Designing a nanobody against a Rhizobium aldolase

The target is an aldolase from an unclassified Rhizobium, possibly just one domain of it. The site spans helical stretches and neighbouring loops.

Target sequence: MKNESGAETSEPFDSSPLNEIRARRNRLAGYWAGQKLNLSGDDLSAYVEDVHRSDFEIAGDADIIAKLIHDLEAKGITVSEEEMRKLLKSFHRQSLLDSHSTD

Starting nanobody: EVQLVESGGGLVQAGGSLRLFCAASGFTISNRAMAWLRQAPGKRREWVALIFIGVSPNYADSVKDRFTISRDNAKNTVSLQMNSLKPEDTAIYFCARISLRGDILWGQGTQVTVSS

Co-folded model of the target and the binder:
């Protein structure tokens, strides 16, 4: 509910809203990149999860950015690190808005 | 209940245009990632267009520059303007809400048939 997804604290680092917001951001980026890679169905779903999992490996955004840029380059699509950081910032903002859209 | 309902499909001659509409009920689309997909007979369902917040929409290469996805928050609808239609655009078109937890909400689809 609004308490659990958007803002709620519980004991609380395990299920924190910040972890959900970051996971949503990562999945938005995965859908964005996955469509540019022409993935569909289960392949797209698997790719979205791979993108999220790449964020797990080190602190900050370096690993997810490197993965997205590398995967897109393999299809001849060039996105600079600066552009990718702007995209992630926009997806973060959308993730925050989604967490408040519990009508 | 939460649902998506597509409309605007039909028969059109090659080179023509159609506009599809997706009406959302039970939730508001204003902060959601939304999409159009299509499935031609005997083929896998493919992503046609995705619309985000604050980021330019994505399009499949096969429809780029011919199709435009847009949202109308006042009417709670997503639409797909389809120009320069080709017979290979013939498919059932589905509206989707992209679930950020792995599930995707689908509509029932609307048939688009492009004759030569």
């Amino acid at each position: 509910m609004k308490n659990e997804s958007g803002a709620e604290t519980s004991e609380p680092f395990d299920s924190s809203p910040l972890n959900e917001i970051r996971a949503r951001r990562n999945r938005l980026a995965g859908y964005w990149a996955g469509q540019k890679l022409n993935l569909s169905g289960d392949d797209l779903s698997a790719y979205v999860e791979d993108v999220h999992r790449s964020d797990f490996e080190i602190a900050g955004d370096a690993d997810i950015i490197a993965k997205l840029i590398h995967d897109l380059e393999a299809k001849g699509i060039t996105v600079s690190e600066e552009e990718m950081r702007k995209l992630l910032k926009s997806f973060h903002r959308q993730s925050l808005l989604d967490s408040h859209s519990t009508d | 209940e939460v649902q998506l309902v597509e409309s605007g499909g039909g028969l059109v001659q090659a080179g023509g245009s159609l506009r599809l509409f997706c009406a959302a009920s039970g939730f508001t689309i204003s902060n959601r990632a939304m999409a159009w997909l299509r499935q031609a007979p005997g083929k896998r369902r493919e992503w046609v267009a995705l619309i985000f917040i604050g980021v330019s929409p994505n399009y499949a290469d096969s429809v780029k520059d011919r199709f435009t996805i847009s949202r109308d928050n006042a009417k709670n609808t997503v639409s797909l303007q389809m120009n320069s239609l080709k017979p290979e655009d013939t498919a059932i078109y589905f509206c989707a809400r992209i679930s950020l937890r792995g599930d995707i909400l689908w509509g029932q689809g609307t048939q688009v048939t492009v004759s030569s």

All structures and outcomes here come from computer prediction, and none is measured. Numbering runs sequentially along each chain, without an antibody scheme. Each step alters the parent sequence, meaning the best nanobody so far.

What verdict would you give p.Asn31Arg with p.Asn58Trp? Prediction: strongly unfavourable. In the parent, Asn31 in CDR1 rests on target Leu97, while Asn58 in CDR2 hydrogen-bonds to target Trp32 and touches Lys36. The variant has no reliable pose. Both replacements are bulkier, and either may crowd the interface.

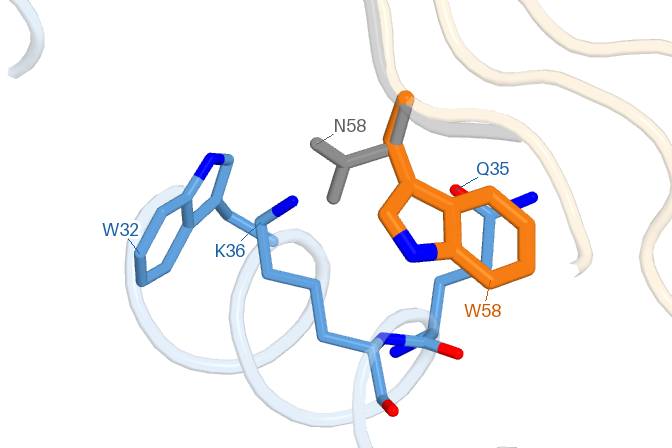
Close-up of p.Asn58Trp on the parent's pose by target Trp32, Gln35 and Lys36, with the old side chain gray, the new orange and the target blue. Here and below, any dashes link polar atoms that lie close in one sampled model; the text goes by what most predictions agree on, which may be fewer bonds.

After p.Leu100Ile, does binding go down? Prediction: no, it stays about level. Leu100 in CDR3 lies against target Arg24, Leu28 and Asp98, and its backbone hydrogen-bonds to Arg27. Isoleucine keeps only the Arg24 contact, suggesting that the others are dispensable. The parent keeps leucine.

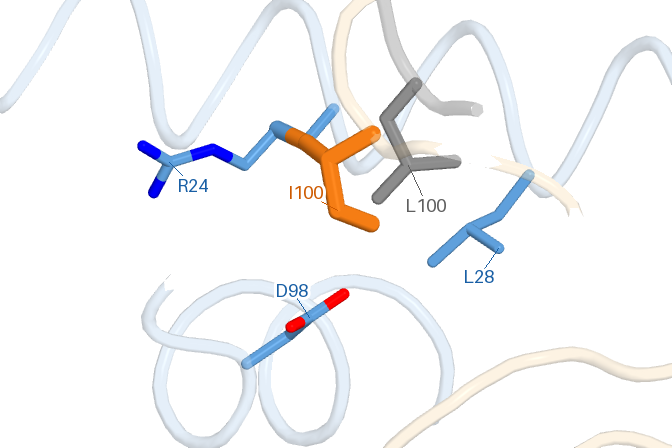
Close-up of p.Leu100Ile with target Arg24, Leu28 and Asp98.

What is p.Leu50Phe with p.Phe52Pro likely to do to binding? Prediction: diminish it greatly. In CDR2, Leu50 meets target Tyr31 and Gln35, and Phe52 sits against target Leu28, Trp32 and Phe91. No dependable complex emerges. Proline removes an aromatic ring and constrains the backbone, though added bulk at 50 could also matter.

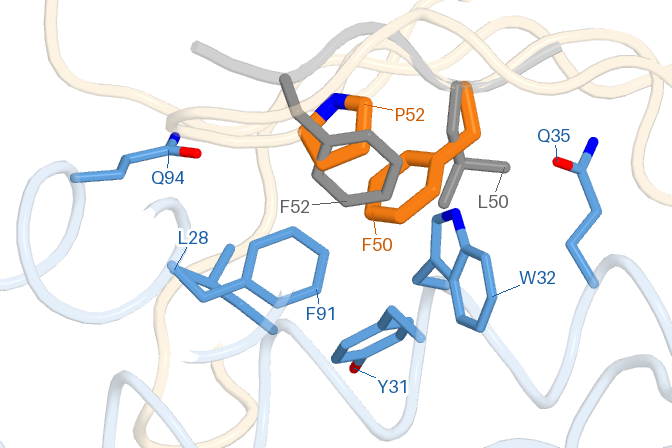
Both p.Leu50Phe and p.Phe52Pro on the parent's pose, near target Tyr31, Trp32 and Phe91.

What's the verdict on p.Phe27His with p.Val55Phe? Prediction: unfavourable, with much weaker binding. Phe27 in CDR1 only grazes target Asp103, whereas Val55 in CDR2 nestles against target Leu87 and Phe91. The variant's placement is uncertain. A ring may be too large at 55, but this pair cannot establish that.

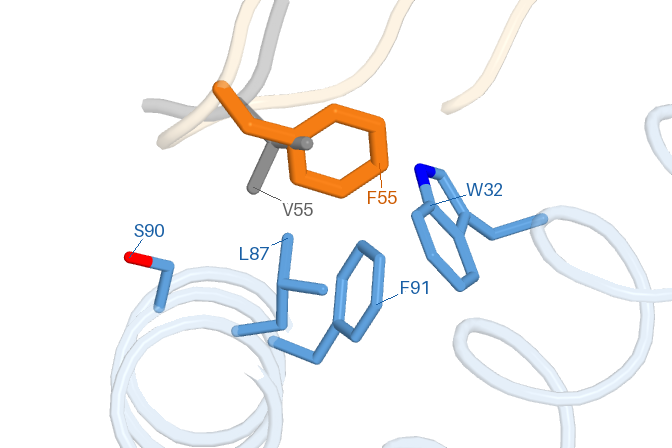
Close-up of p.Val55Phe on the parent's pose, near target Leu87 and Phe91.

How would you judge p.Phe27Gly with p.Ile53Gln? Prediction: binding falls sharply. Ile53 in CDR2 leans on target Gln94 and hydrogen-bonds to it through the backbone. The variant finds no convincing position. Glutamine makes that contact more polar, and glycine may loosen CDR1, so either could be responsible.

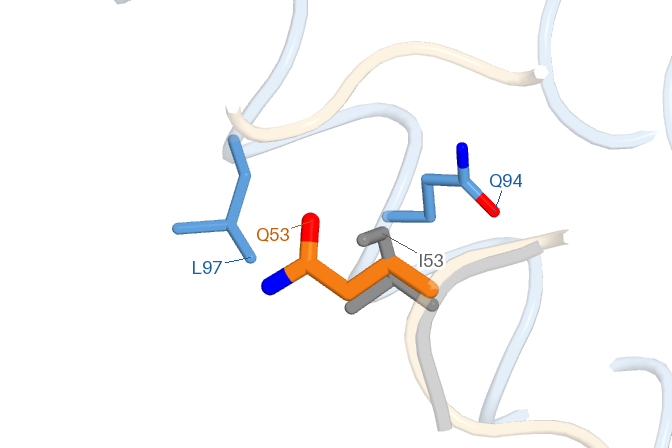
Close-up of p.Ile53Gln on the parent's pose, near target Gln94 and Leu97.

Does binding drop after p.Leu50Gly with p.Phe52Met? Prediction: yes, steeply, leaving no trustworthy pose. Glycine removes the side chain facing target Tyr31 and Gln35, and methionine puts a flexible chain where a flat ring meets target Trp32 and Phe91. Together they probably leave this surface poorly filled.

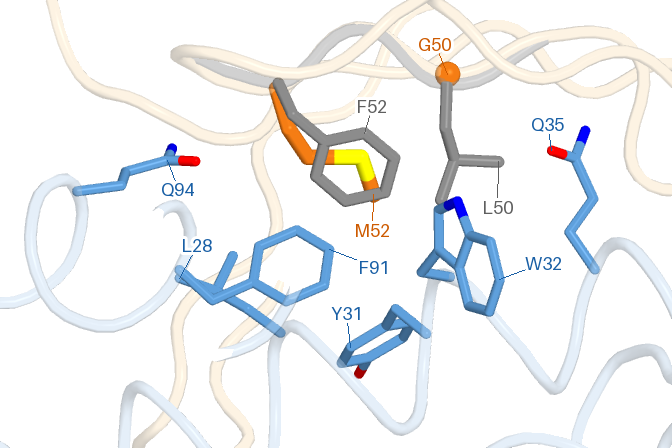
Both p.Leu50Gly and p.Phe52Met on the parent's pose, near target Tyr31, Trp32 and Phe91.

What should p.Gly54Leu with p.Asn58Thr do to binding? Prediction: enhance it. In CDR2, Gly54 hardly reaches target Ser90, but leucine lies against both Ser90 and Arg93. Thr58 gives up asparagine's hydrogen bonds while touching target Trp32, Gln35 and Lys36. Framework Arg45 and Trp47 also gain hydrogen bonds to the backbone of target Gly41, and Trp47 gains one to Gln35. Broader packing may explain the gain, and both changes enter the parent sequence.

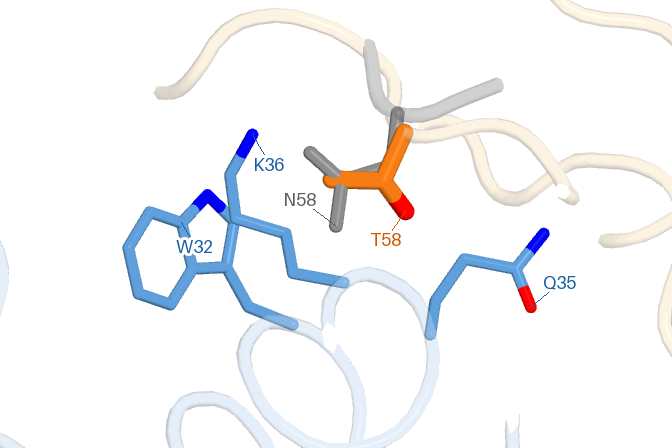
Close-up of p.Asn58Thr with target Trp32, Gln35 and Lys36.

What's the verdict on p.Val55Met? Prediction: unfavourable, with far weaker binding and no reliable pose. Methionine is hydrophobic like valine, but longer and more flexible. Since it is the only change, the fit against target Leu87 and Phe91 seems to depend on shape as well as hydrophobicity.

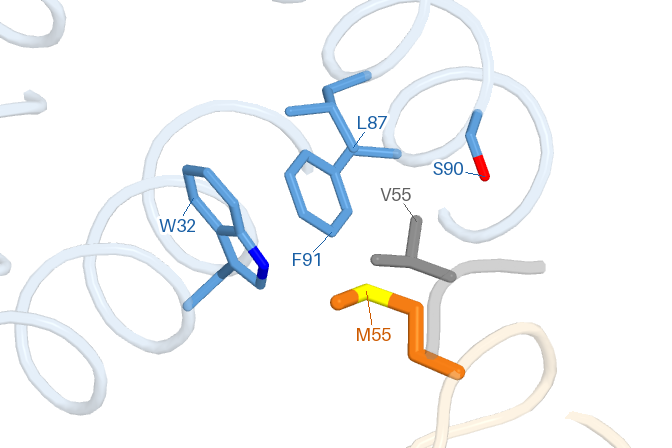
Close-up of p.Val55Met near target Leu87 and Phe91.

What verdict would you give p.Arg32Thr with p.Val55Thr? Prediction: strongly unfavourable, and the complex becomes uncertain. The parent's Arg32 in CDR1 forms salt bridges with target Asp98 and Asp103, which threonine cannot make. At 55, threonine keeps valine's shape but brings a hydroxyl to a nonpolar patch. Either could be costly.

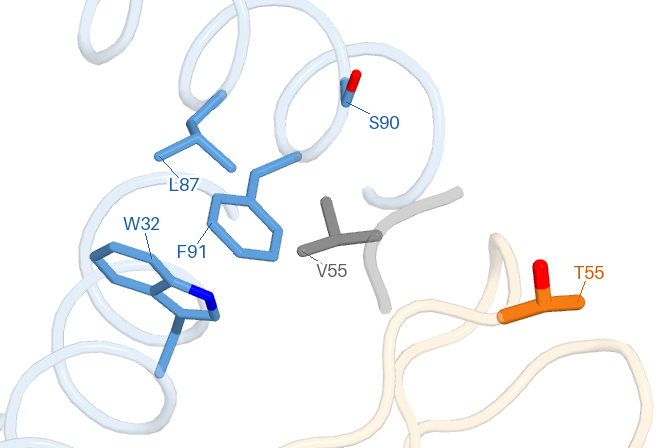
Close-up of p.Val55Thr on the parent's pose, near target Leu87 and Phe91.

After p.Phe52Asn, does binding go down? Prediction: yes, a long way. In this parent, Phe52 contacts target Leu28, Tyr31, Trp32 and Phe91. Small, polar asparagine yields no credible pose, probably because it cannot cover this largely aromatic cluster. This step isolates the importance of position 52.

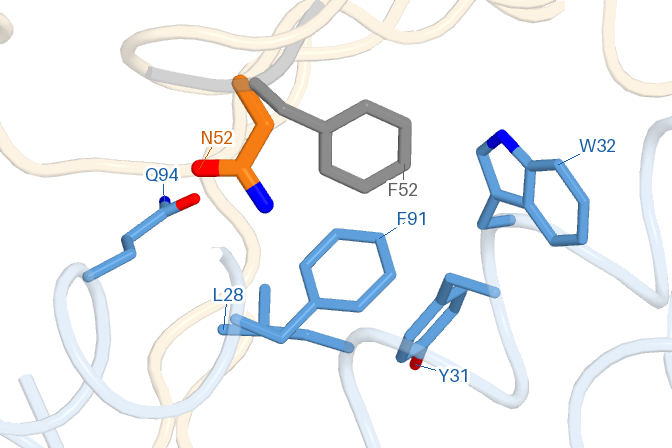
Close-up of p.Phe52Asn on the parent's pose, near target Leu28, Tyr31, Trp32 and Phe91.

What is p.Leu50Lys with p.Val55Ile likely to do? Prediction: greatly diminish binding, with no settled placement. Lysine brings a charge to the snug contact with target Tyr31 and Gln35, and isoleucine adds a carbon beside target Leu87 and Phe91. The pair leaves open whether isoleucine alone would fit.

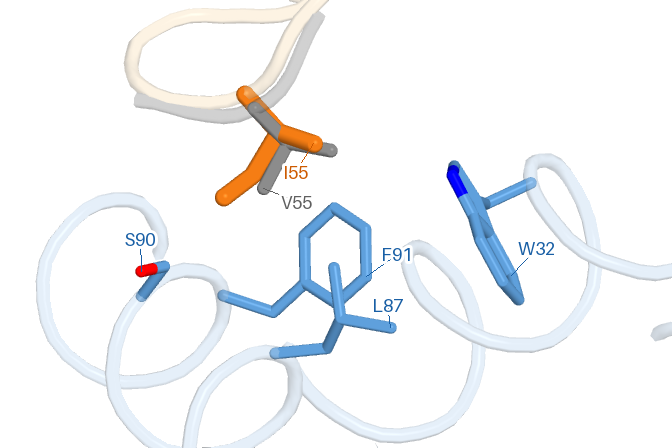
Close-up of p.Val55Ile on the parent's pose, near target Leu87 and Phe91.

What's the verdict on p.Arg32Tyr with p.Thr58Asn? Prediction: unfavourable, with weaker binding. Tyr32 makes a hydrogen bond to target Asp103 in place of arginine's salt bridges. Asn58 regains its bond to the backbone of target Trp32 but no longer packs against that residue. Nanobody Asn31 also leaves target Leu97, and framework Asp61 loses a salt bridge to target Lys75. Lost charge pairing is a plausible cause, though the reversion at 58 may contribute.

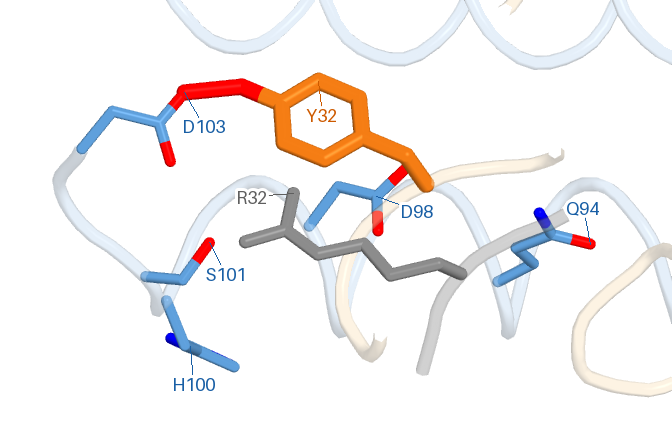
Close-up of p.Arg32Tyr near target Asp98 and Asp103.

How would you judge p.Ile53Val with p.Ser99Glu? Prediction: favourable; binding goes up. Val53 keeps isoleucine's packing and backbone hydrogen bond with target Gln94. Position 99 in CDR3 has no consistent target contact before or after. The contacts do not explain the gain, and both changes are carried forward.

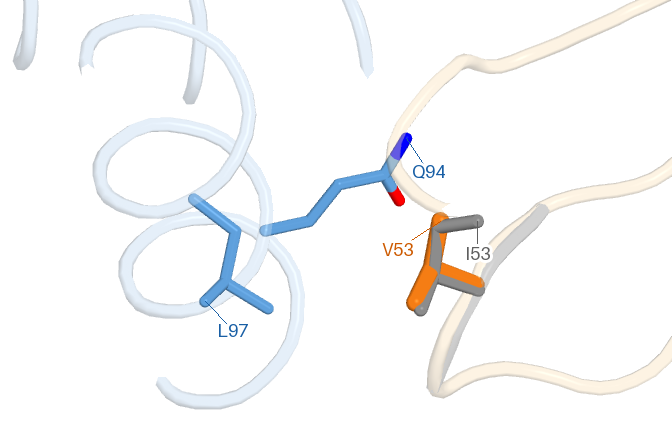
Close-up of p.Ile53Val with target Gln94 and Leu97.

Does binding drop after p.Thr28His with p.Phe52Leu? Prediction: yes, severely, and no dependable pose remains. Thr28 in CDR1 only brushes target Asp103 in this parent. Leucine at 52 stays hydrophobic but lacks the ring that meets target Tyr31, Trp32 and Phe91. That is the likelier cause given the other replacements there, although histidine is not tested alone.

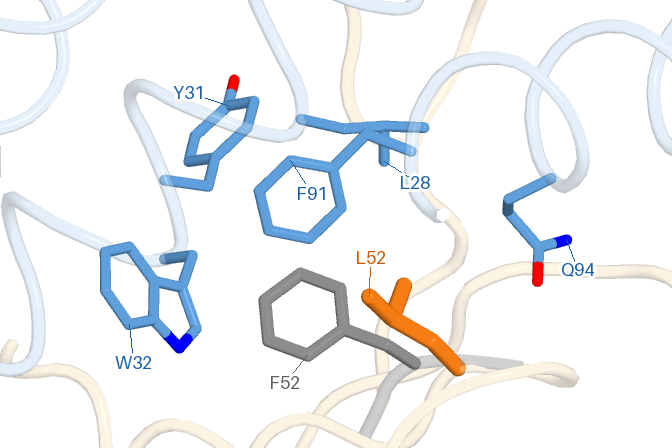
Close-up of p.Phe52Leu on the parent's pose, near target Tyr31, Trp32 and Phe91.

What is p.Leu50Ile likely to do to binding? Prediction: enhance it. Isoleucine touches target Tyr31 and Gln35 just as leucine does, and elsewhere the salt bridge from nanobody Arg32 to target Asp98 reappears. Branching closer to the backbone may seat the nanobody better at the same side-chain size. The change joins the parent sequence.

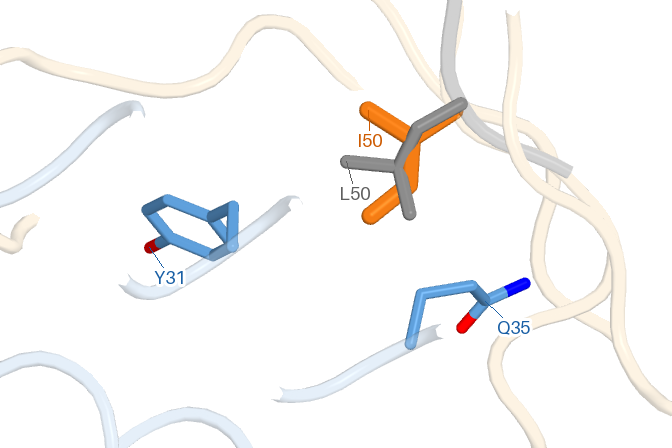
Close-up of p.Leu50Ile with target Tyr31 and Gln35.

What's the verdict on p.Val55Phe by itself? Prediction: unfavourable, with much weaker binding. The ring keeps target Leu87 and Phe91 and also reaches Trp32, while nanobody Arg101 gains packing against target Glu20. However, nanobody Trp47 loses its backbone bond to target Gln35, Leu54 leaves target Ser90, and Thr58 leaves target Lys36. The extra bulk appears to displace neighbouring contacts.

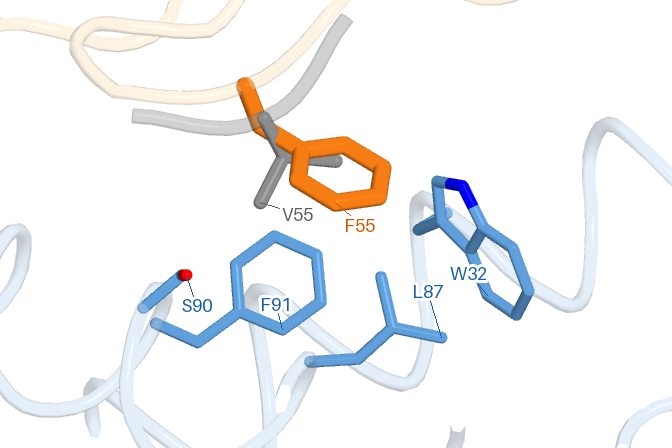
Close-up of p.Val55Phe with target Trp32, Leu87, Ser90 and Phe91.

The best design carries p.Leu50Ile, p.Ile53Val, p.Gly54Leu, p.Asn58Thr and p.Ser99Glu. It is predicted to bind far better than the start, with a confidently modelled interface.

Final nanobody: EVQLVESGGGLVQAGGSLRLFCAASGFTISNRAMAWLRQAPGKRREWVAIIFVLVSPTYADSVKDRFTISRDNAKNTVSLQMNSLKPEDTAIYFCARIELRGDILWGQGTQVTVSS

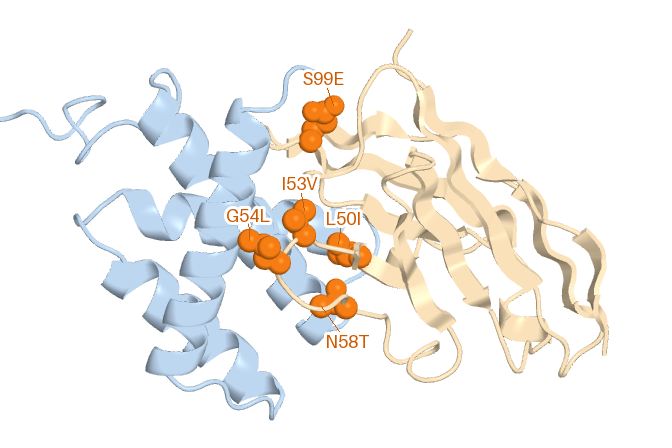
The final complex, with the target pale blue, the nanobody pale orange and the changed side chains as orange spheres.

For this target, the predictions favour a closely fitted, mostly hydrophobic CDR2. That means aromatic Phe52 against target Leu28, Tyr31, Trp32 and Phe91, compact Val55 against Leu87 and Phe91, and branched Ile50 against Tyr31 and Gln35. Val53, Leu54 and Thr58 extend the packing, though their benefits, like any from Glu99, appear only in pairs of changes.

Around this core, the favoured model pairs nanobody Arg32 with target Asp98 and Asp103, Arg44 with target Asp43, and Arg101 with target Glu20. Framework Trp47 lies against target Tyr31, Ser40 and Leu44, and position 100 accepts leucine or isoleucine. The predictions argue against losing the ring at 52 or placing a long or bulky side chain at 55, and, less directly, against removing the positive charge at 32 or departing from leucine's size and hydrophobicity at 50.